# A minibinder against a polymer-forming cytoskeletal protein

The target was a polymer-forming cytoskeletal protein from bacteria of the order Cytophagales. Its site lay toward the C-terminal end of the sequence shown, where two β-strands and a connecting turn offered backbone hydrogen bonds, hydrophobic side chains and lysines. All structures and binding effects described here were computed and would need confirmation by experiment.

Target sequence: MFNSNKQNMASEDKQPTGSGSIVSSSTVMIGNIESNDLLRIEGKVNGDILKAPRVIVGSKGEIHGNITCGQLDVEGTIHGNIACKSKVICKSTAKITGEVKAADLKVEAGALINGKISIGSQAGAVVEKK

Starting binder: NPNSDFKLEIEFPDGITLTKTKDSYTVSKDGKEPKKLSKKEFKKLLEKQFKKYGMNIDVEFLNQ

The two are predicted to dock like this:
Amino acid sequence: MFNSNKQNMASEDKQPTGSGSIVSSSTVMIGNIESNDLLRIEGKVNGDILKAPRVIVGSKGEIHGNITCGQLDVEGTIHGNIACKSKVICKSTAKITGEVKAADLKVEAGALINGKISIGSQAGAVVEKK
Amino acid sequence: NPNSDFKLEIEFPDGITLTKTKDSYTVSKDGKEPKKLSKKEFKKLLEKQFKKYGMNIDVEFLNQ
Repeated sequence: MFNSNKQNMASEDKQPTGSGSIVSSSTVMIGNIESNDLLRIEGKVNGDILKAPRVIVGSKGEIHGNITCGQLDVEGTIHGNIACKSKVICKSTAKITGEVKAADLKVEAGALINGKISIGSQAGAVVEKK
Repeated sequence: NPNSDFKLEIEFPDGITLTKTKDSYTVSKDGKEPKKLSKKEFKKLLEKQFKKYGMNIDVEFLNQ
């Protein structure tokens, strides 16, 4: 059953050794992202994150677009609307402009949020974006 | 004291922390023992802190 099999195991299964994907600090990504794994943004994204179980936006990360995810940890900058199924944590360097929808929100000292915050049991089905 | 219950927790640079749990509103300073607030007091203090730090935020609790 493994014979020449589609070589799925093959090499390619570029299966990342860890679970997760990274947009590096030197990368500018234009377009939308979906992931079934952790997504770590250390560079710039011009587009939406349409689905991810967890998103981490590092201190150099910058997102211009909307984020729909399970959990969000942010140290960098987000311009757009955030719809998280469970928790959003805004670390001390975070800057968010837009709406934040989450079940639970923690904002650490130093973080800046300009816009609207909606907290409640909005599990996942927050927005259908166009 | 675990904060697994919080619905909103905001820490400000002056050491003020405003916390809403299921039906409780509290304020603490520099990690000291929290004091309970009424919902009205919490919103007023939250708005004051937002203005102090230049944050223009409209907060809505979607409590069905």

The binder had 64 residues, so every residue numbered above 100 belongs to the target. At the start, binder strand 1 paired with the target backbone from L105 to A109, while strand 4 and its flanking loops followed the stretch from L112 to I119. Each trial altered the running best and was compared with it.

## The paired strands and nearby loops

Trial 1 made P13→G in the loop after strand 1 and came out about level in the prediction. Proline had rested against target A109, which glycine only grazed, so this contact seemed to matter little. The starting design was retained.

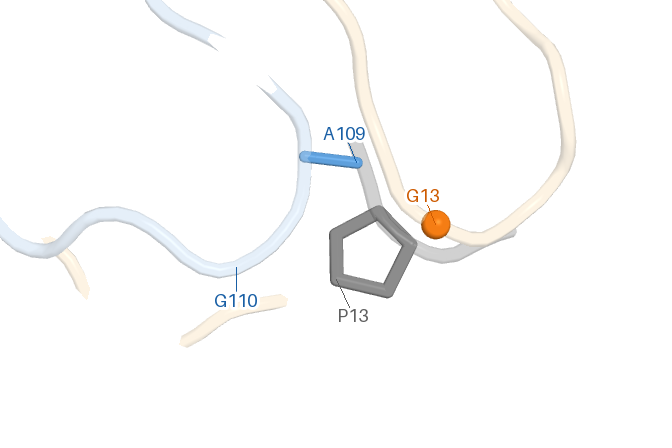
P13→G beside target A109 and G110, with the old side chain in gray, the new in orange and target residues in blue. Only one of the repeated predictions is pictured each time, with dashes for its possible hydrogen bonds; the text follows the consensus of the predictions, so the two can differ.

In trial 2, D58→E on strand 4 outperformed the starting design in silico and became the running best. Both residues formed backbone hydrogen bonds with target G115 and I117 and lay against K116, so the contacts did not explain the gain. The longer glutamate may have placed its negative charge more comfortably near the lysine.

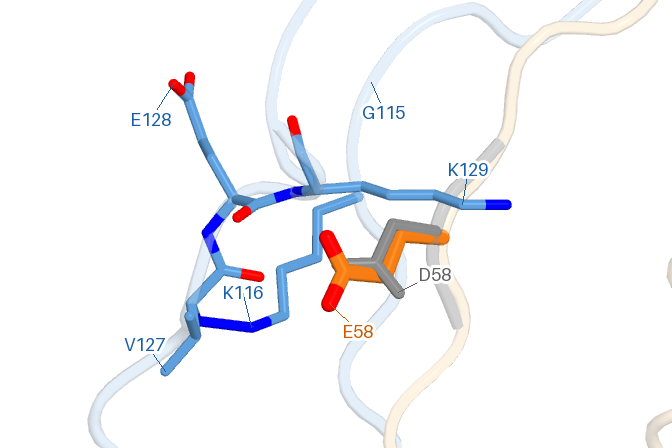
D58→E with target G115, K116 and V127 to K129.

Trial 3 combined E58→G + E60→G on strand 4, leaving the design far less likely to bind, by the model. Both glutamates had contacted target K116, E60 through a salt bridge, whereas the variant could not be placed reliably on the target. Glycine removed those side chains and probably loosened the strand as well, though neither position could be blamed alone.

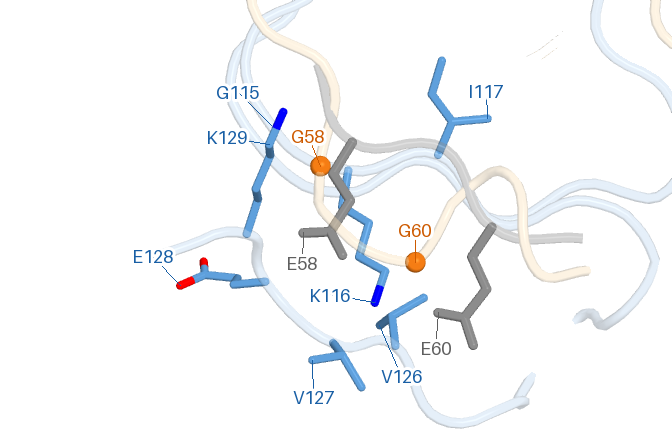
E58→G + E60→G laid onto the earlier design's pose, with target G115 to I117 and V126 to K129.

With D5→K + E11→I, in the N-terminal loop and strand 1, trial 4 came out behind in the prediction. D5 had only brushed target D104, while E11 had formed a salt bridge with K106, touched E108 and bonded to the backbones of V107 and A109. The variant had no dependable binding geometry. Together the substitutions made the binder more positive, which may have suited this lysine-bearing site poorly.

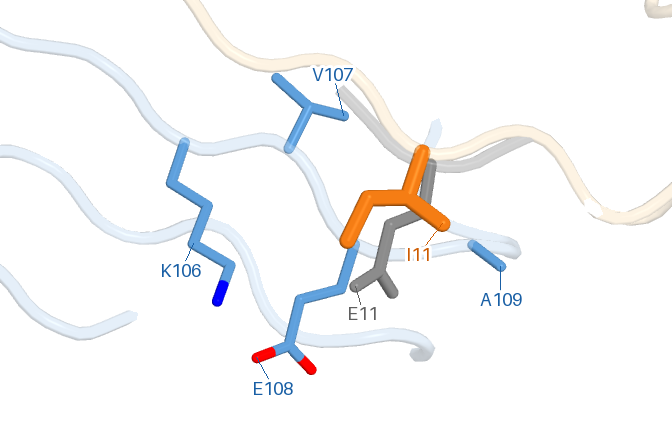
E11→I with target K106, V107, E108 and A109.

Trial 5 placed M55→E in the loop before strand 4 and underperformed in silico. Methionine had nestled against target L112, but with glutamate the arrangement of the complex became uncertain. A carboxylate, which is costly to strip of water, was probably a poor neighbor for that leucine.

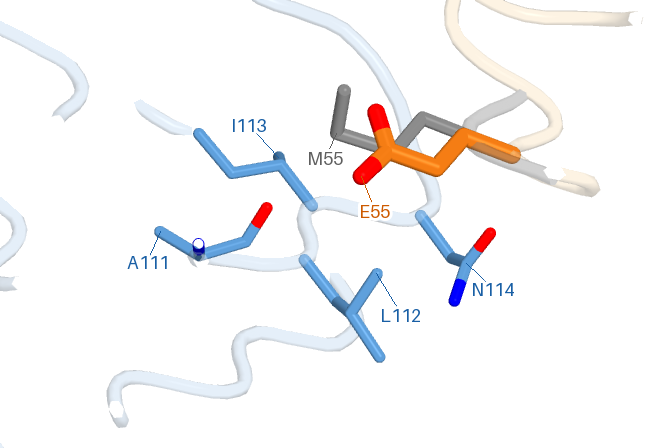
M55→E with target A111 to N114.

## The helix, strand 4 and the N-terminal edge

The substitution in trial 6, F50→Y in the binder's helix, came out ahead in the prediction and joined E58 in the running best. Neither ring held a steady contact with the target in this comparison. Tyrosine kept the aromatic bulk and added a hydroxyl, but why that helped was unclear.

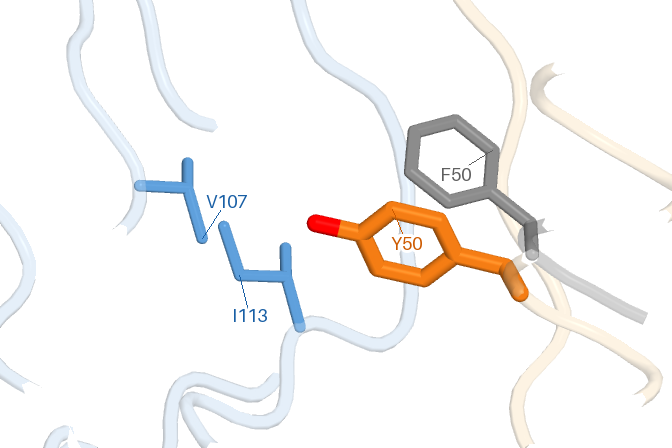
F50→Y with target V107 and I113.

Trial 7 introduced L62→Q just beyond strand 4, and the variant was less likely to bind, by the model. Backbone bonding to target I119 survived, so no lost contact accounted for the result. A nonpolar side chain may have sheltered the end of the paired strand better than an amide did.

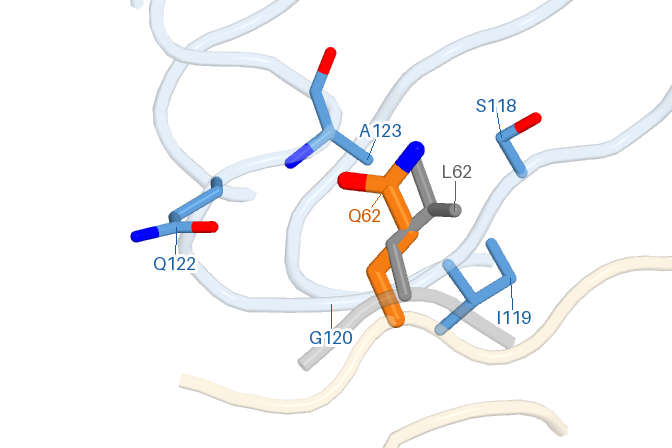
L62→Q with target S118 to G120, Q122 and A123.

In trial 8, E58→D restored the original residue on strand 4 and underperformed the running best in silico. Aspartate kept the backbone bonds to target G115 and I117 but this time did not pack against K116. Together with trial 2, this suggested that glutamate's extra methylene made the lysine easier to reach.

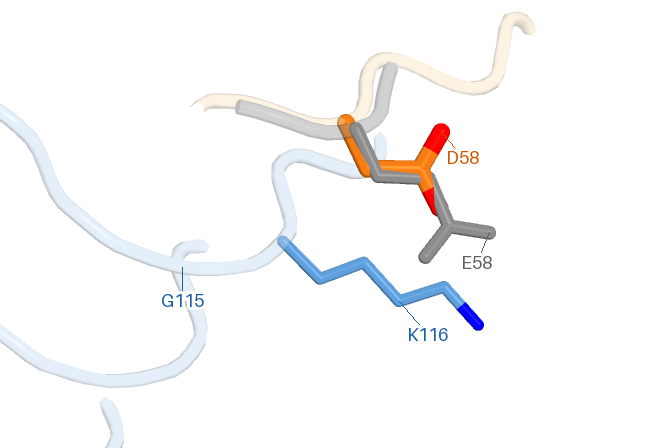
E58→D with target G115 and K116.

Trial 9 altered both pairing strands with I10→L + E58→A and came out far behind in the prediction. Leucine met target V107 as isoleucine had, while alanine kept its backbone bonds but lost the K116 contact. That loss echoed trial 8, although leucine's weaker preference for β-strands could also have contributed.

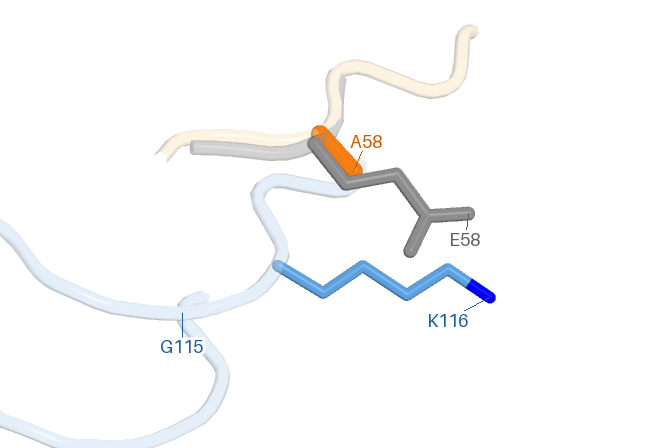
E58→A with target G115 and K116.

D5→E, in the N-terminal loop, made the design of trial 10 less likely to bind, by the model. The charge was unchanged, and neither residue engaged the target consistently, which left the decline unexplained.

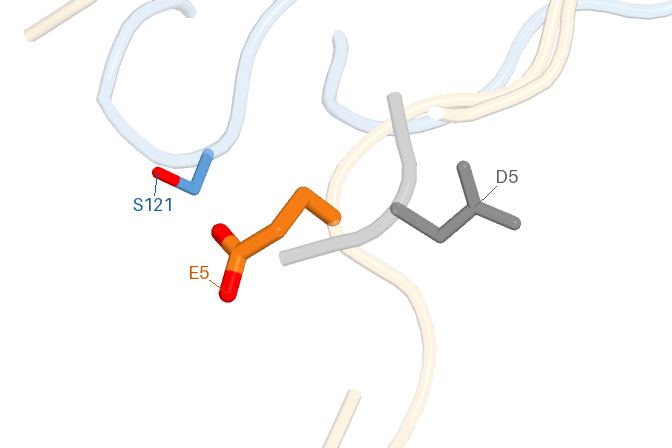
D5→E with target S121.

Trial 11 paired F6→G in that loop with E11→Q on strand 1. It outperformed the running best in silico, and both substitutions were carried forward. Where phenylalanine had merely skimmed target D104, the glycine backbone formed hydrogen bonds with A103 and D104. Glutamine kept the bond to V107 and the packing against E108 and A109, but lost the backbone bond to A109. Elsewhere, binder E60 gained contact with target S118, and binder F61 lost contact with I119. Glycine's flexibility may have let the strand pairing extend, although this trial did not separate the two substitutions.

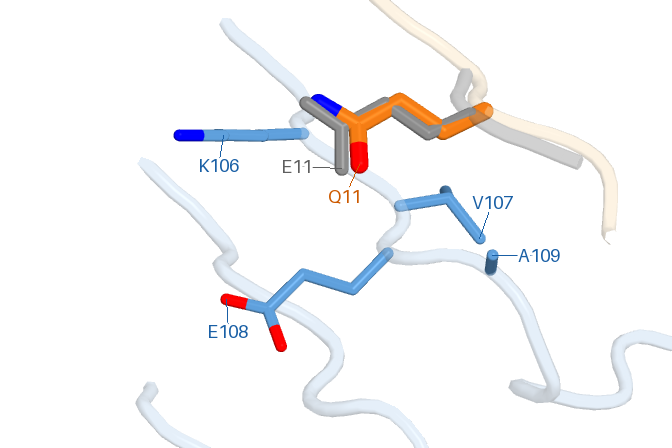
E11→Q with target K106 to A109.

## Strand 4 and its flanking loops

In trial 12, N63→E in the C-terminal loop performed about as well as the running best in silico and was not kept. Asparagine's hydrogen bond to target S121 disappeared with no lasting contact in its place, suggesting that the bond was dispensable.

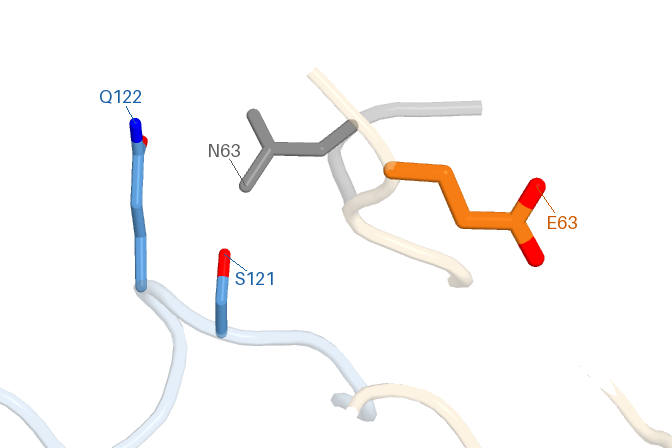
N63→E with target S121 and Q122.

Trial 13 made M55→L, before strand 4, and came out behind in the prediction. In the running best, methionine lay across target L112, I113 and N114, whereas leucine reached only L112. Hydrophobicity alone was apparently not enough, and the longer, unbranched chain seemed to follow this surface better.

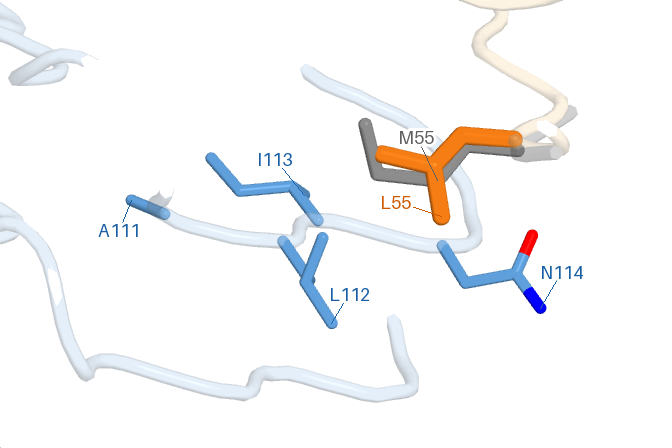
M55→L with target A111 to N114.

With M55→F, trial 14 underperformed in silico by a wide margin. The ring contacted target L112 and N114 but missed I113. Its neighbors in the binder suffered too, as N56 lost its backbone hydrogen bond to N114 and I57 its packing against I113. The rigid ring may have pushed this segment out of its close fit.

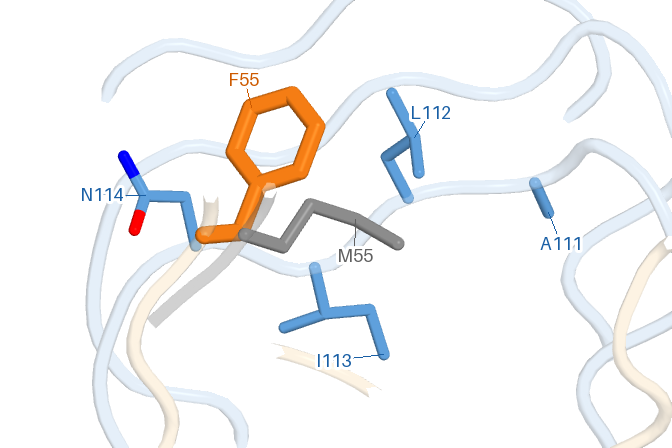
M55→F with target A111 to N114.

Trial 15 put E58→S + E60→M on strand 4, and the result was far less likely to bind, by the model. Both positions kept their backbone bonds, but neither packed against target K116 any longer. The salt bridge was gone, as were the packing and hydrogen bond between position 60 and S118. Backbone pairing thus seemed insufficient without the acidic side chains, although their separate shares remained unknown.

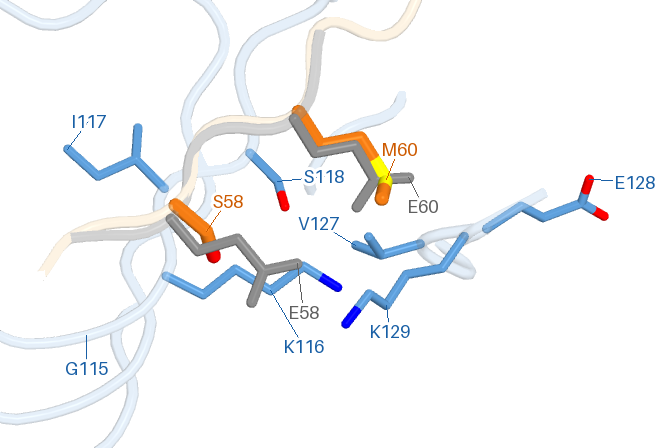
E58→S + E60→M with target G115 to S118 and V127 to K129.

N63→D, in the C-terminal loop, brought trial 16 out ahead in the prediction and entered the running best. Aspartate gave up the hydrogen bond to target S121 and made only glancing contact with I119, which did not explain the improvement. Negative charge alone was an unlikely cause, since glutamate here had made little difference.

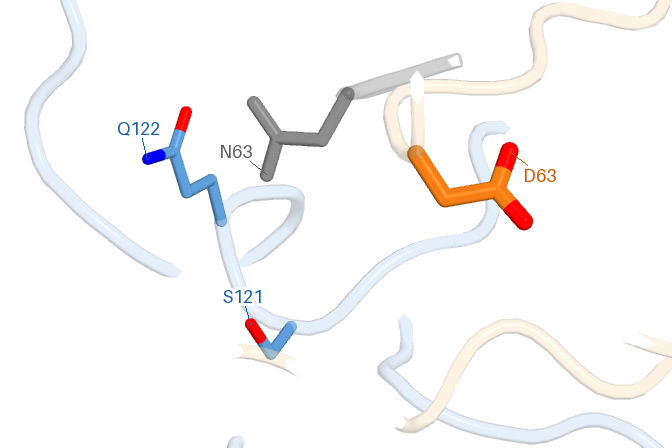
N63→D with target S121 and Q122.

## The polar side chains of strand 1

Trial 17 restored glutamate with Q11→E and came out roughly even in the prediction, so glutamine stayed. Both residues bonded to the backbone of target V107 and lay against E108 and A109. This indifference pointed to F6→G as the likelier source of the gain in trial 11.

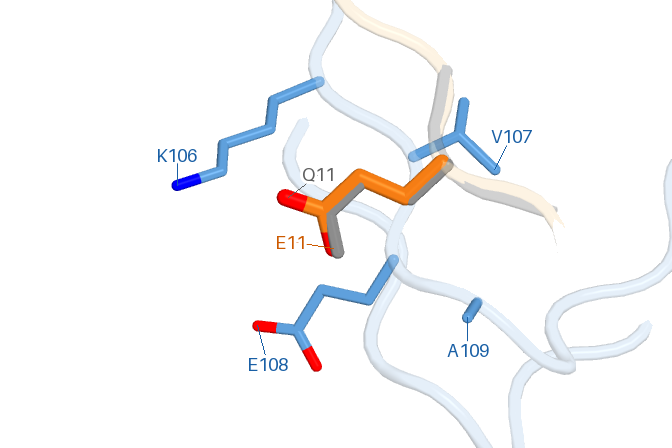
Q11→E with target K106 to A109.

In trial 18, K7→R left the design about as likely to bind, by the model, and was not adopted. Either residue packed against target D104 and used its backbone to bond with D104 and L105, as might be expected of two long, positive side chains on the same strand.

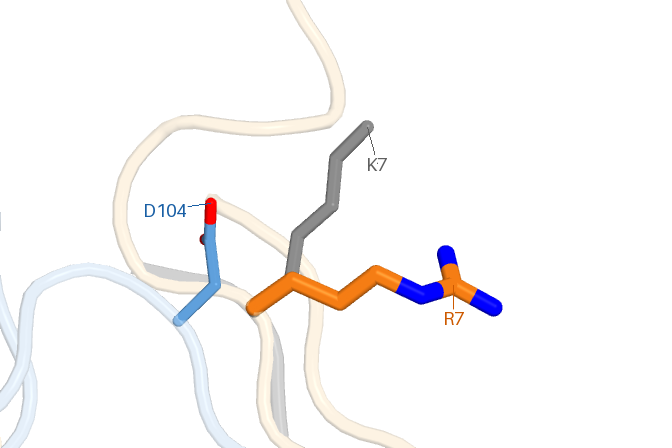
K7→R with target D104.

## What the target asked of a binder

The overall best was the design from trial 16, carrying F6→G + E11→Q + F50→Y + D58→E + N63→D. It far outperformed the starting design in silico, and its interface was predicted with confidence. In that complex, binder Y50 rested against target I113, L62 against A123 and D5 against A103, offering possible clues to the sensitivity of those positions.

Final binder: NPNSDGKLEIQFPDGITLTKTKDSYTVSKDGKEPKKLSKKEFKKLLEKQYKKYGMNIEVEFLDQ

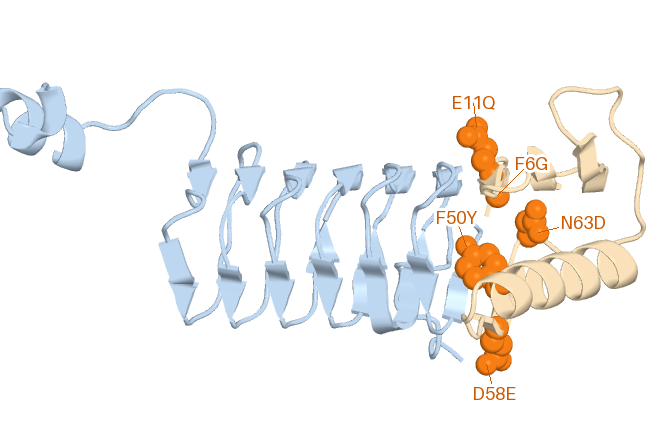
The whole final complex, with the target in pale blue, the binder in pale orange and side chains that differ from the start as orange spheres.

The predictions favored a binder that paired its backbone with both target strands, using positions 6 to 11 along A103 to V107 and positions 56 to 62 along N114 to I119. Hydrophobic packing accompanied the pairing, with binder L8, I10, I57 and V59 meeting target L105, V107, I113 and I117. The clearest side-chain preferences were for glutamates at 58 and 60 beside target K116, though 60 was never varied alone, and for flexible methionine at 55 across L112 to N114. Tyrosine at 50, leucine at 62, aspartate at 5 and 63, and probably glycine at 6 were also favored, while positions 7, 11 and 13 tolerated the single substitutions tried.

The predictions argued against shortening the side chain at 58, removing the acidic pair from strand 4, or placing a charged, branched or aromatic residue at 55. Several such variants kept their strand pairing and still fell behind, which suggested that this site also needed side chains of suitable reach, shape and charge.